# Side-chain changes in a minibinder against a Planococcaceae DUF3888 domain-containing protein

The target was a DUF3888 domain-containing protein from Planococcaceae.

Target sequence: MRKIIFIFCMLLLPTDAHGILPKGTKENLLEDATKTNATERITRELLIEEAFLRSMSGEISNSIKDYYGEIWLYFLPRITKVTKNEAEDNFDVTVQVVTYQRAIMPPYGLETVTFRIPGYKVLNFQHKEIKEGDLPEDEFNLDVK

Starting binder sequence: QRRRRRRRLIERLEELEEELIELQEAEEAARRRGGGGAAVRALRRKFRRAYNRLIDFKDSLLQ

The two are predicted to dock like this:
Amino acid sequence: MRKIIFIFCMLLLPTDAHGILPKGTKENLLEDATKTNATERITRELLIEEAFLRSMSGEISNSIKDYYGEIWLYFLPRITKVTKNEAEDNFDVTVQVVTYQRAIMPPYGLETVTFRIPGYKVLNFQHKEIKEGDLPEDEFNLDVK
Amino acid sequence: QRRRRRRRLIERLEELEEELIELQEAEEAARRRGGGGAAVRALRRKFRRAYNRLIDFKDSLLQ
Repeated sequence: MRKIIFIFCMLLLPTDAHGILPKGTKENLLEDATKTNATERITRELLIEEAFLRSMSGEISNSIKDYYGEIWLYFLPRITKVTKNEAEDNFDVTVQVVTYQRAIMPPYGLETVTFRIPGYKVLNFQHKEIKEGDLPEDEFNLDVK
Repeated sequence: QRRRRRRRLIERLEELEEELIELQEAEEAARRRGGGGAAVRALRRKFRRAYNRLIDFKDSLLQ
């Protein structure tokens, strides 16, 4: 399944899972409602992440260009960390992307960028080369067999 | 038929990617001219829309 999101759903079970009561019909109904609410919350959080990352495409792209000195494209953006800075009333958001030059073909870069929000100042940029075996090829292969 | 479909998909991907490259080049050029923030912001909005089209296209290929 292409959706990496499914893996996160399994790993990020909400705290409400402790409220599930697997006993009796009444308790089963409560469990079903709890499970439904948890699923809706996870879905909403994933959509919010996607919407946020799409809104930042210019800032992400500019940070990558500043690193490489030339235009590189990216895909598979994800938020890996969010920190609220209480004293400054702002947020530090860390984004990770896979970069490429054209047609989603190697060489690939793995870029980890921390932005301060509001303002989108780049606080940190880390680059790693992605070895060919480290990417799931079926997610990036456009060959239709 | 399968090779023809793949070729068309790659061509479309490259068209969407070229649009993003052109918009980023235009934004850089606007910054160098000392243009007002409005021109730069408009180009960034266009980039965001073009990026969304590329992502939607890539998602459609995962069927």

All structures and binding changes described here were computational predictions, not laboratory measurements.

## 1. Y51N and N52S

With Y51N and N52S installed in helix 2, the binder was predicted to be superior to the starting design. Its Y51 had rested against target S57 and Y74, whereas N51 kept only S57. Binder N52 had packed against target R54, which the shorter serine hardly reached. The contacts did not explain the gain, and neither mutation was tested alone. Both were carried forward in the running best.

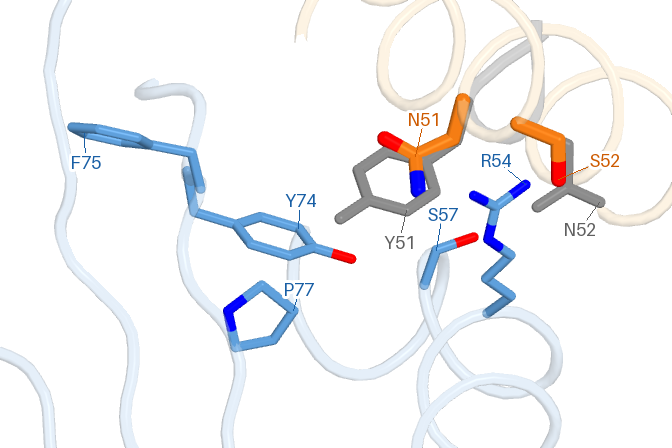
Y51N and N52S beside target R54, S57, Y74, F75 and P77, with old side chains in gray, new ones in orange and target residues in blue. The close-ups each come from a single predicted structure, whose polar contacts are dashed; some don't hold up in repeat predictions, and the text doesn't count them.

## 2. F47Q

Judged against the running best, the F47Q mutant's modelled hold on the target was neither firmer nor looser. The helix 2 phenylalanine had covered target S57, G58 and S61, while glutamine found no lasting partner. The ring therefore seemed dispensable, although F47 was retained.

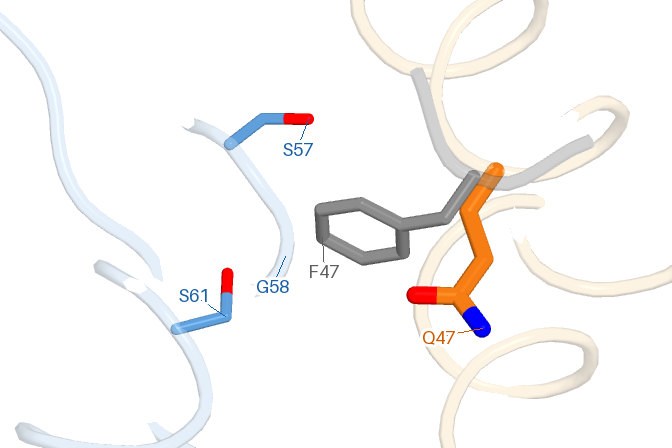
F47Q with target S57, G58 and S61.

## 3. L9K

Carrying L9K, the binder was predicted to bind much like the running best. This helix 1 position lay at the fringe of the interface, where leucine grazed target V144 and lysine grazed target N141 and L142. Such a marginal site could presumably accommodate a charge. The mutation was not kept.

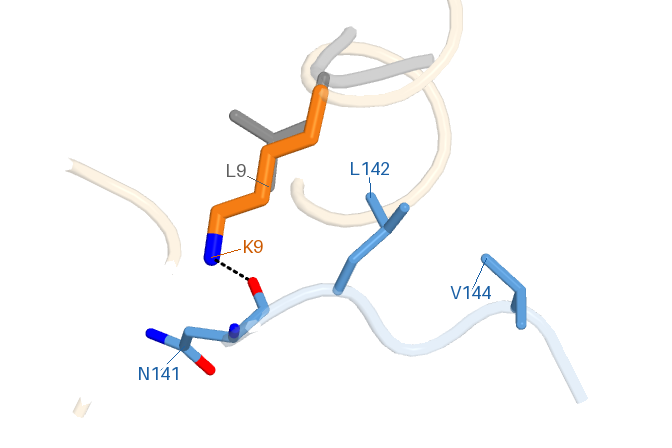
L9K with target N141, L142 and V144.

## 4. E14Q

Where E14Q was made in helix 1, computed affinity was preserved. Both glutamate and glutamine only brushed target A103. Exchanging the charge for a similarly sized polar amide apparently mattered little, and the running best was unchanged.

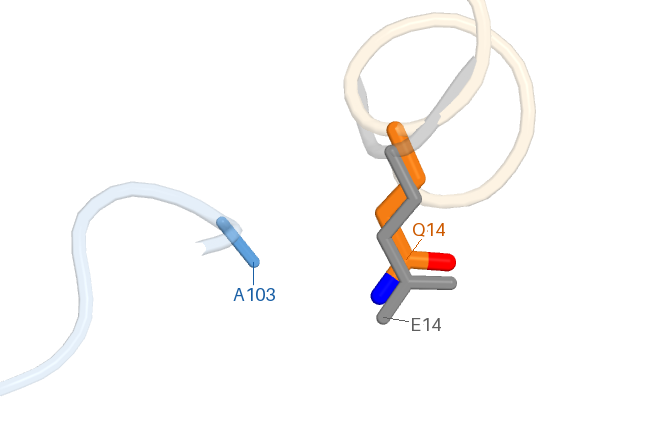
E14Q with target A103.

## 5. L62V

The binder was changed by L62V, with no net effect on predicted binding. Leucine, at the end of helix 2, had lain against target E139, which the shorter valine scarcely met. Binder R6 gained packing against target D143, perhaps offsetting the loss. L62 stayed.

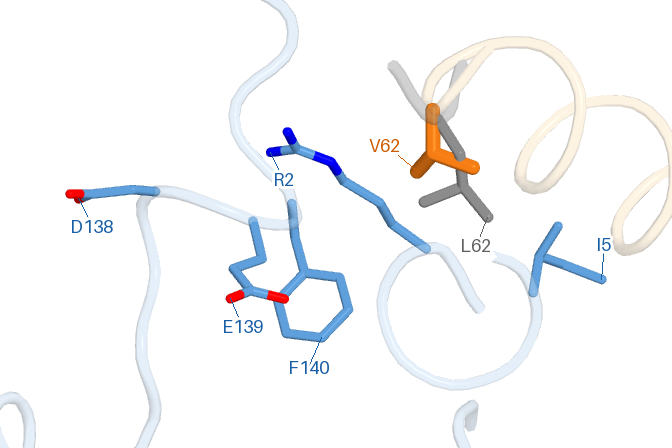
L62V with target R2, I5, D138, E139 and F140.

## 6. D56L

In the D56L mutant, the predicted interaction with the target was greatly weakened. The helix 2 aspartate had formed a salt bridge with target R54, which uncharged leucine cannot make. Losing that pairing was a plausible cause, but the mutant could not be placed reliably on the target, so its contacts were unknown. It was discarded.

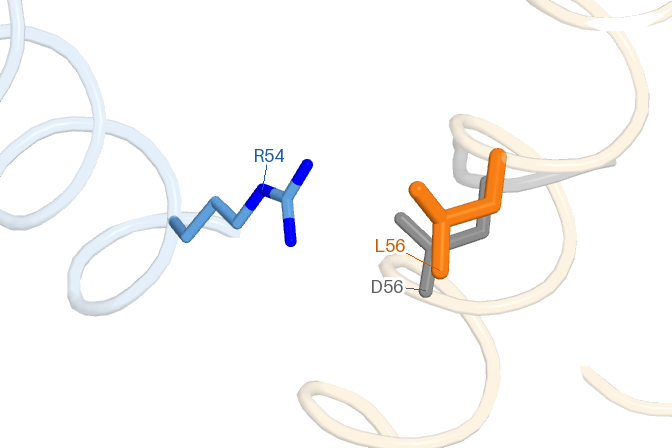
D56L with target R54.

## 7. K58N

With K58N installed in helix 2, the binder was expected to be inferior. Lysine had packed against target F75 and I104 and formed hydrogen bonds with target Y100 and the Y74 backbone. Asparagine kept only I104, and binder I21 also lost contact with target L73 and R102. A short polar side chain probably covered this largely nonpolar patch less well than lysine's hydrocarbon stem. The mutation was dropped.

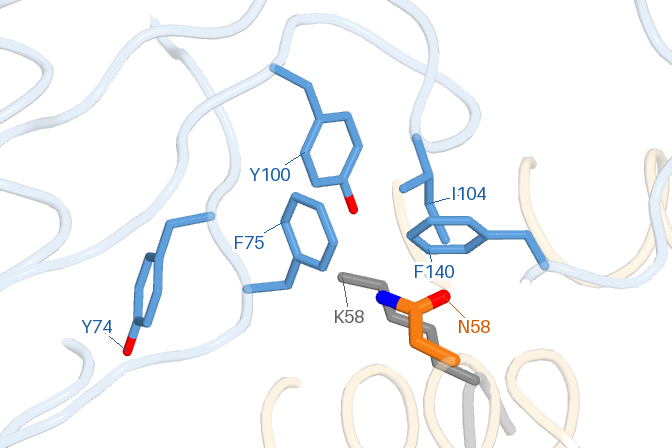
K58N with target Y74, F75, Y100, I104 and F140.

## 8. I55Q

Judged against the running best, the I55Q mutant's predicted hold was firmer. The helix 2 isoleucine had leaned on target R54, whereas glutamine formed a hydrogen bond with the backbone of target Y74. Binder D59 also gained a salt bridge with target R54. An amide able to pair with a strand backbone may have suited this site better than a hydrocarbon. I55Q joined the running best.

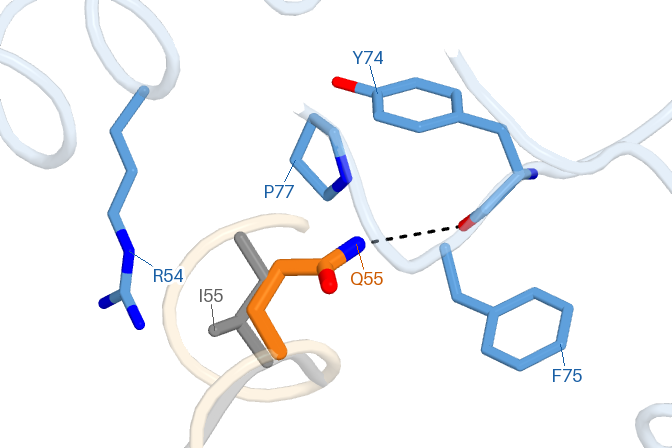
I55Q with target R54, Y74, F75 and P77.

## 9. E14L

Carrying E14L, the binder was predicted to be stronger than the running best. Leucine, like glutamate, merely skimmed target A103, so the contacts offered no explanation. Since E14Q had removed the charge without benefit, leucine's nonpolar character or its preference for helices may have contributed. E14L was carried forward.

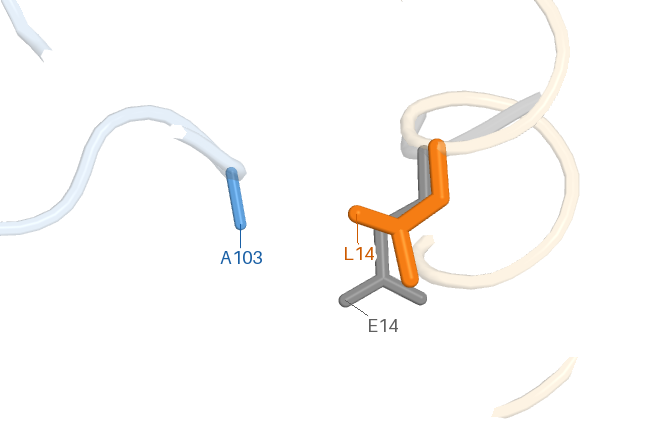
E14L with target A103.

## 10. R44H

Where R44H was made in helix 2, modelled affinity held roughly level. Arginine's salt bridge with target E59 gave way to a glancing contact between histidine and target G58. That charge pair thus appeared to contribute little, but R44 remained in the running best.

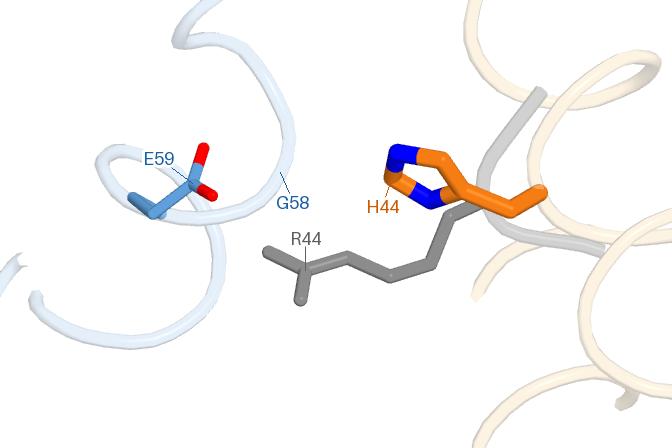
R44H with target G58 and E59.

## 11. L13F and Q63H

The binder was changed by L13F and Q63H, and what followed was a severe impairment of predicted binding. In helix 1, phenylalanine met target A103 and I104 just as leucine had. At the binder's terminus, neither Q63 nor H63 held a steady contact. The larger ring may have fitted the target loop poorly, but the contacts did not show this, and the two effects were not separated. Neither mutation was kept.

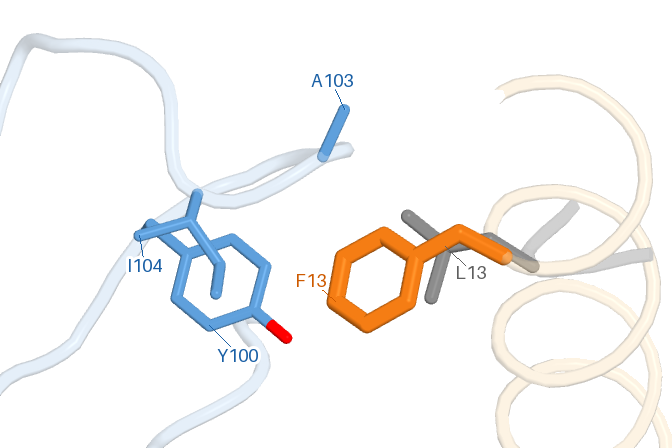
L13F with target Y100, A103 and I104.

## 12. Q55V and D56W

In the mutant combining Q55V and D56W, the computed interaction was sharply weakened. No dependable binding arrangement emerged. These helix 2 mutations removed both the amide that bonded to the target Y74 backbone and the carboxylate that paired with target R54. The result echoed D56L, although the valine could also have contributed. Both were rejected.

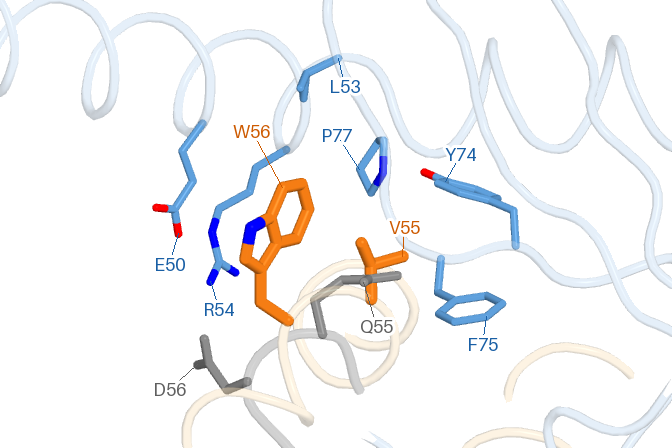
Q55V and D56W with target E50, L53, R54, Y74, F75 and P77.

## 13. E17I and E27R

With E17I and E27R installed in helix 1, the binder was predicted to be far inferior. Its E17 had packed against target L73, Y100 and R102, with hydrogen bonds to Y100 and the A103 backbone. Binder E27 had only grazed target N62. Isoleucine's side chain cannot form hydrogen bonds, making E17I the likelier cause, but it was not isolated and the mutant's position on the target was uncertain. The pair was set aside.

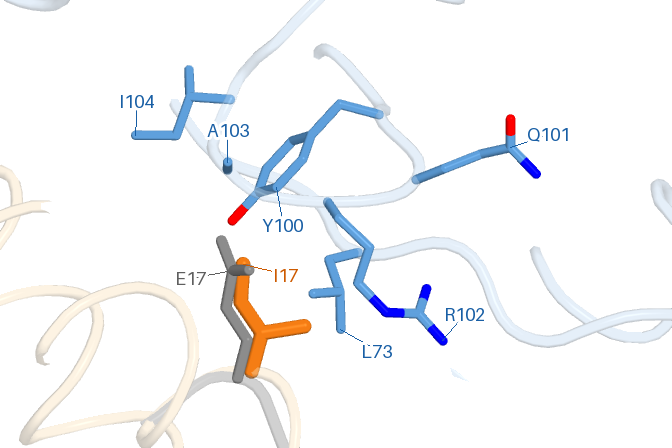
E17I, with the mutant laid onto the earlier design's pose, beside target L73, Y100, Q101, R102, A103 and I104.

## 14. S52W

Judged against the running best, the S52W mutant's modelled hold was much looser. Serine in helix 2 had scarcely touched target R54, whereas tryptophan packed against it. The bulky ring may have hindered an arginine that also served binder D56 and D59, although no loss of those salt bridges was seen. S52 was retained.

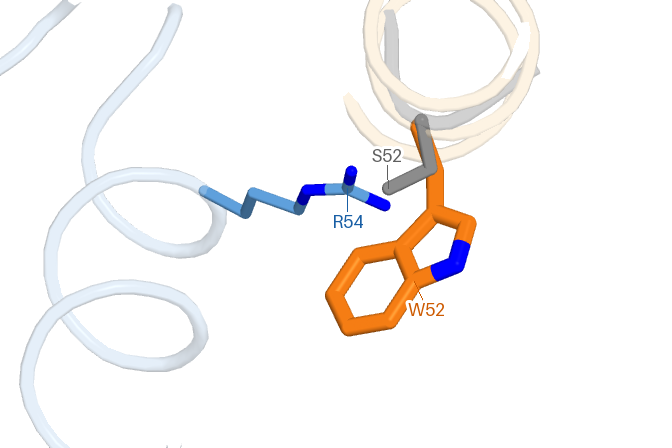
S52W with target R54.

## 15. I21S

Carrying I21S, the binder was expected to be far weaker than the running best. The helix 1 isoleucine had spanned target I71, L73 and R102, while serine reached only I71. A small hydroxyl side chain probably left this hydrophobic surface poorly covered. I21 stayed.

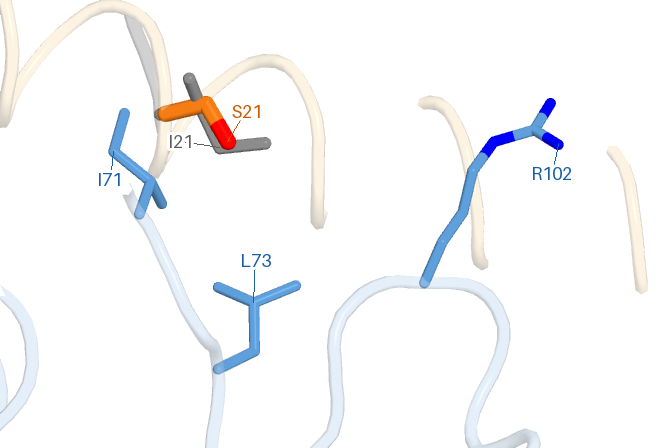
I21S with target I71, L73 and R102.

## 16. K58I

Where K58I was made, predicted affinity climbed steeply. Isoleucine gave up lysine's contacts with target Y74 and Y100, including the hydrogen bonds, but still packed against target F75 and I104. Elsewhere, binder N51 gained a hydrogen bond with target Y74, and binder L62 met target L76. Taken with K58N, which had lost F75, this suggested that nonpolar coverage mattered more here than hydrogen bonding. K58I was adopted.

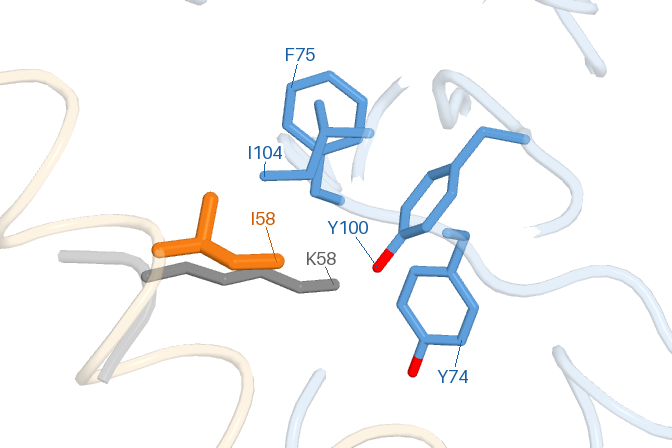
K58I with target Y74, F75, Y100 and I104.

## The resulting design and the target's preferences

The best design overall carried E14L, Y51N, N52S, I55Q and K58I, and was predicted to bind far better than the starting design, with a confidently modelled interface.

Final binder sequence: QRRRRRRRLIERLLELEEELIELQEAEEAARRRGGGGAAVRALRRKFRRANSRLQDFIDSLLQ

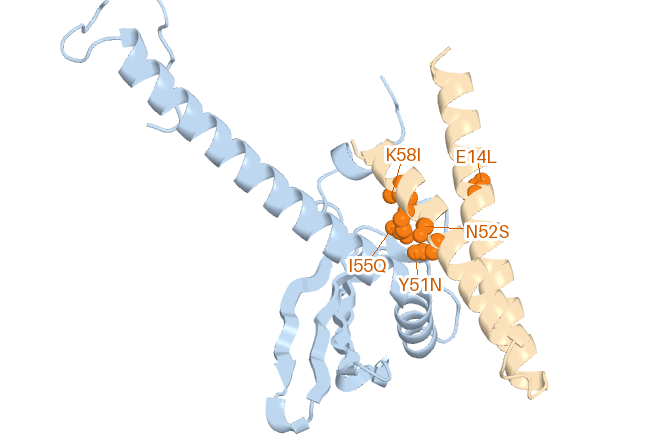
The whole final complex, with the target in pale blue, the binder in pale orange and side chains that differ from the start as orange spheres.

On binder helix 1, the predictions favored a substantial hydrophobic side chain at position 21, over target I71 and L73, and leucine rather than glutamate or glutamine at 14. They also supported keeping binder L13 and the hydrogen-bonding E17 near target A103, although that evidence came from double mutants.

On helix 2, they favored glutamine at 55 for the target Y74 backbone, aspartate at 56 for target R54, and isoleucine at 58 for target F75 and I104. The smaller polar residues at binder positions 51 and 52 were favored as a pair. Binder positions 9, 44, 47 and 62 each tolerated the one substitution tried. The predictions argued against a bulky ring at 52, a nonpolar replacement for the acid at 56, and short polar side chains at 21 or 58.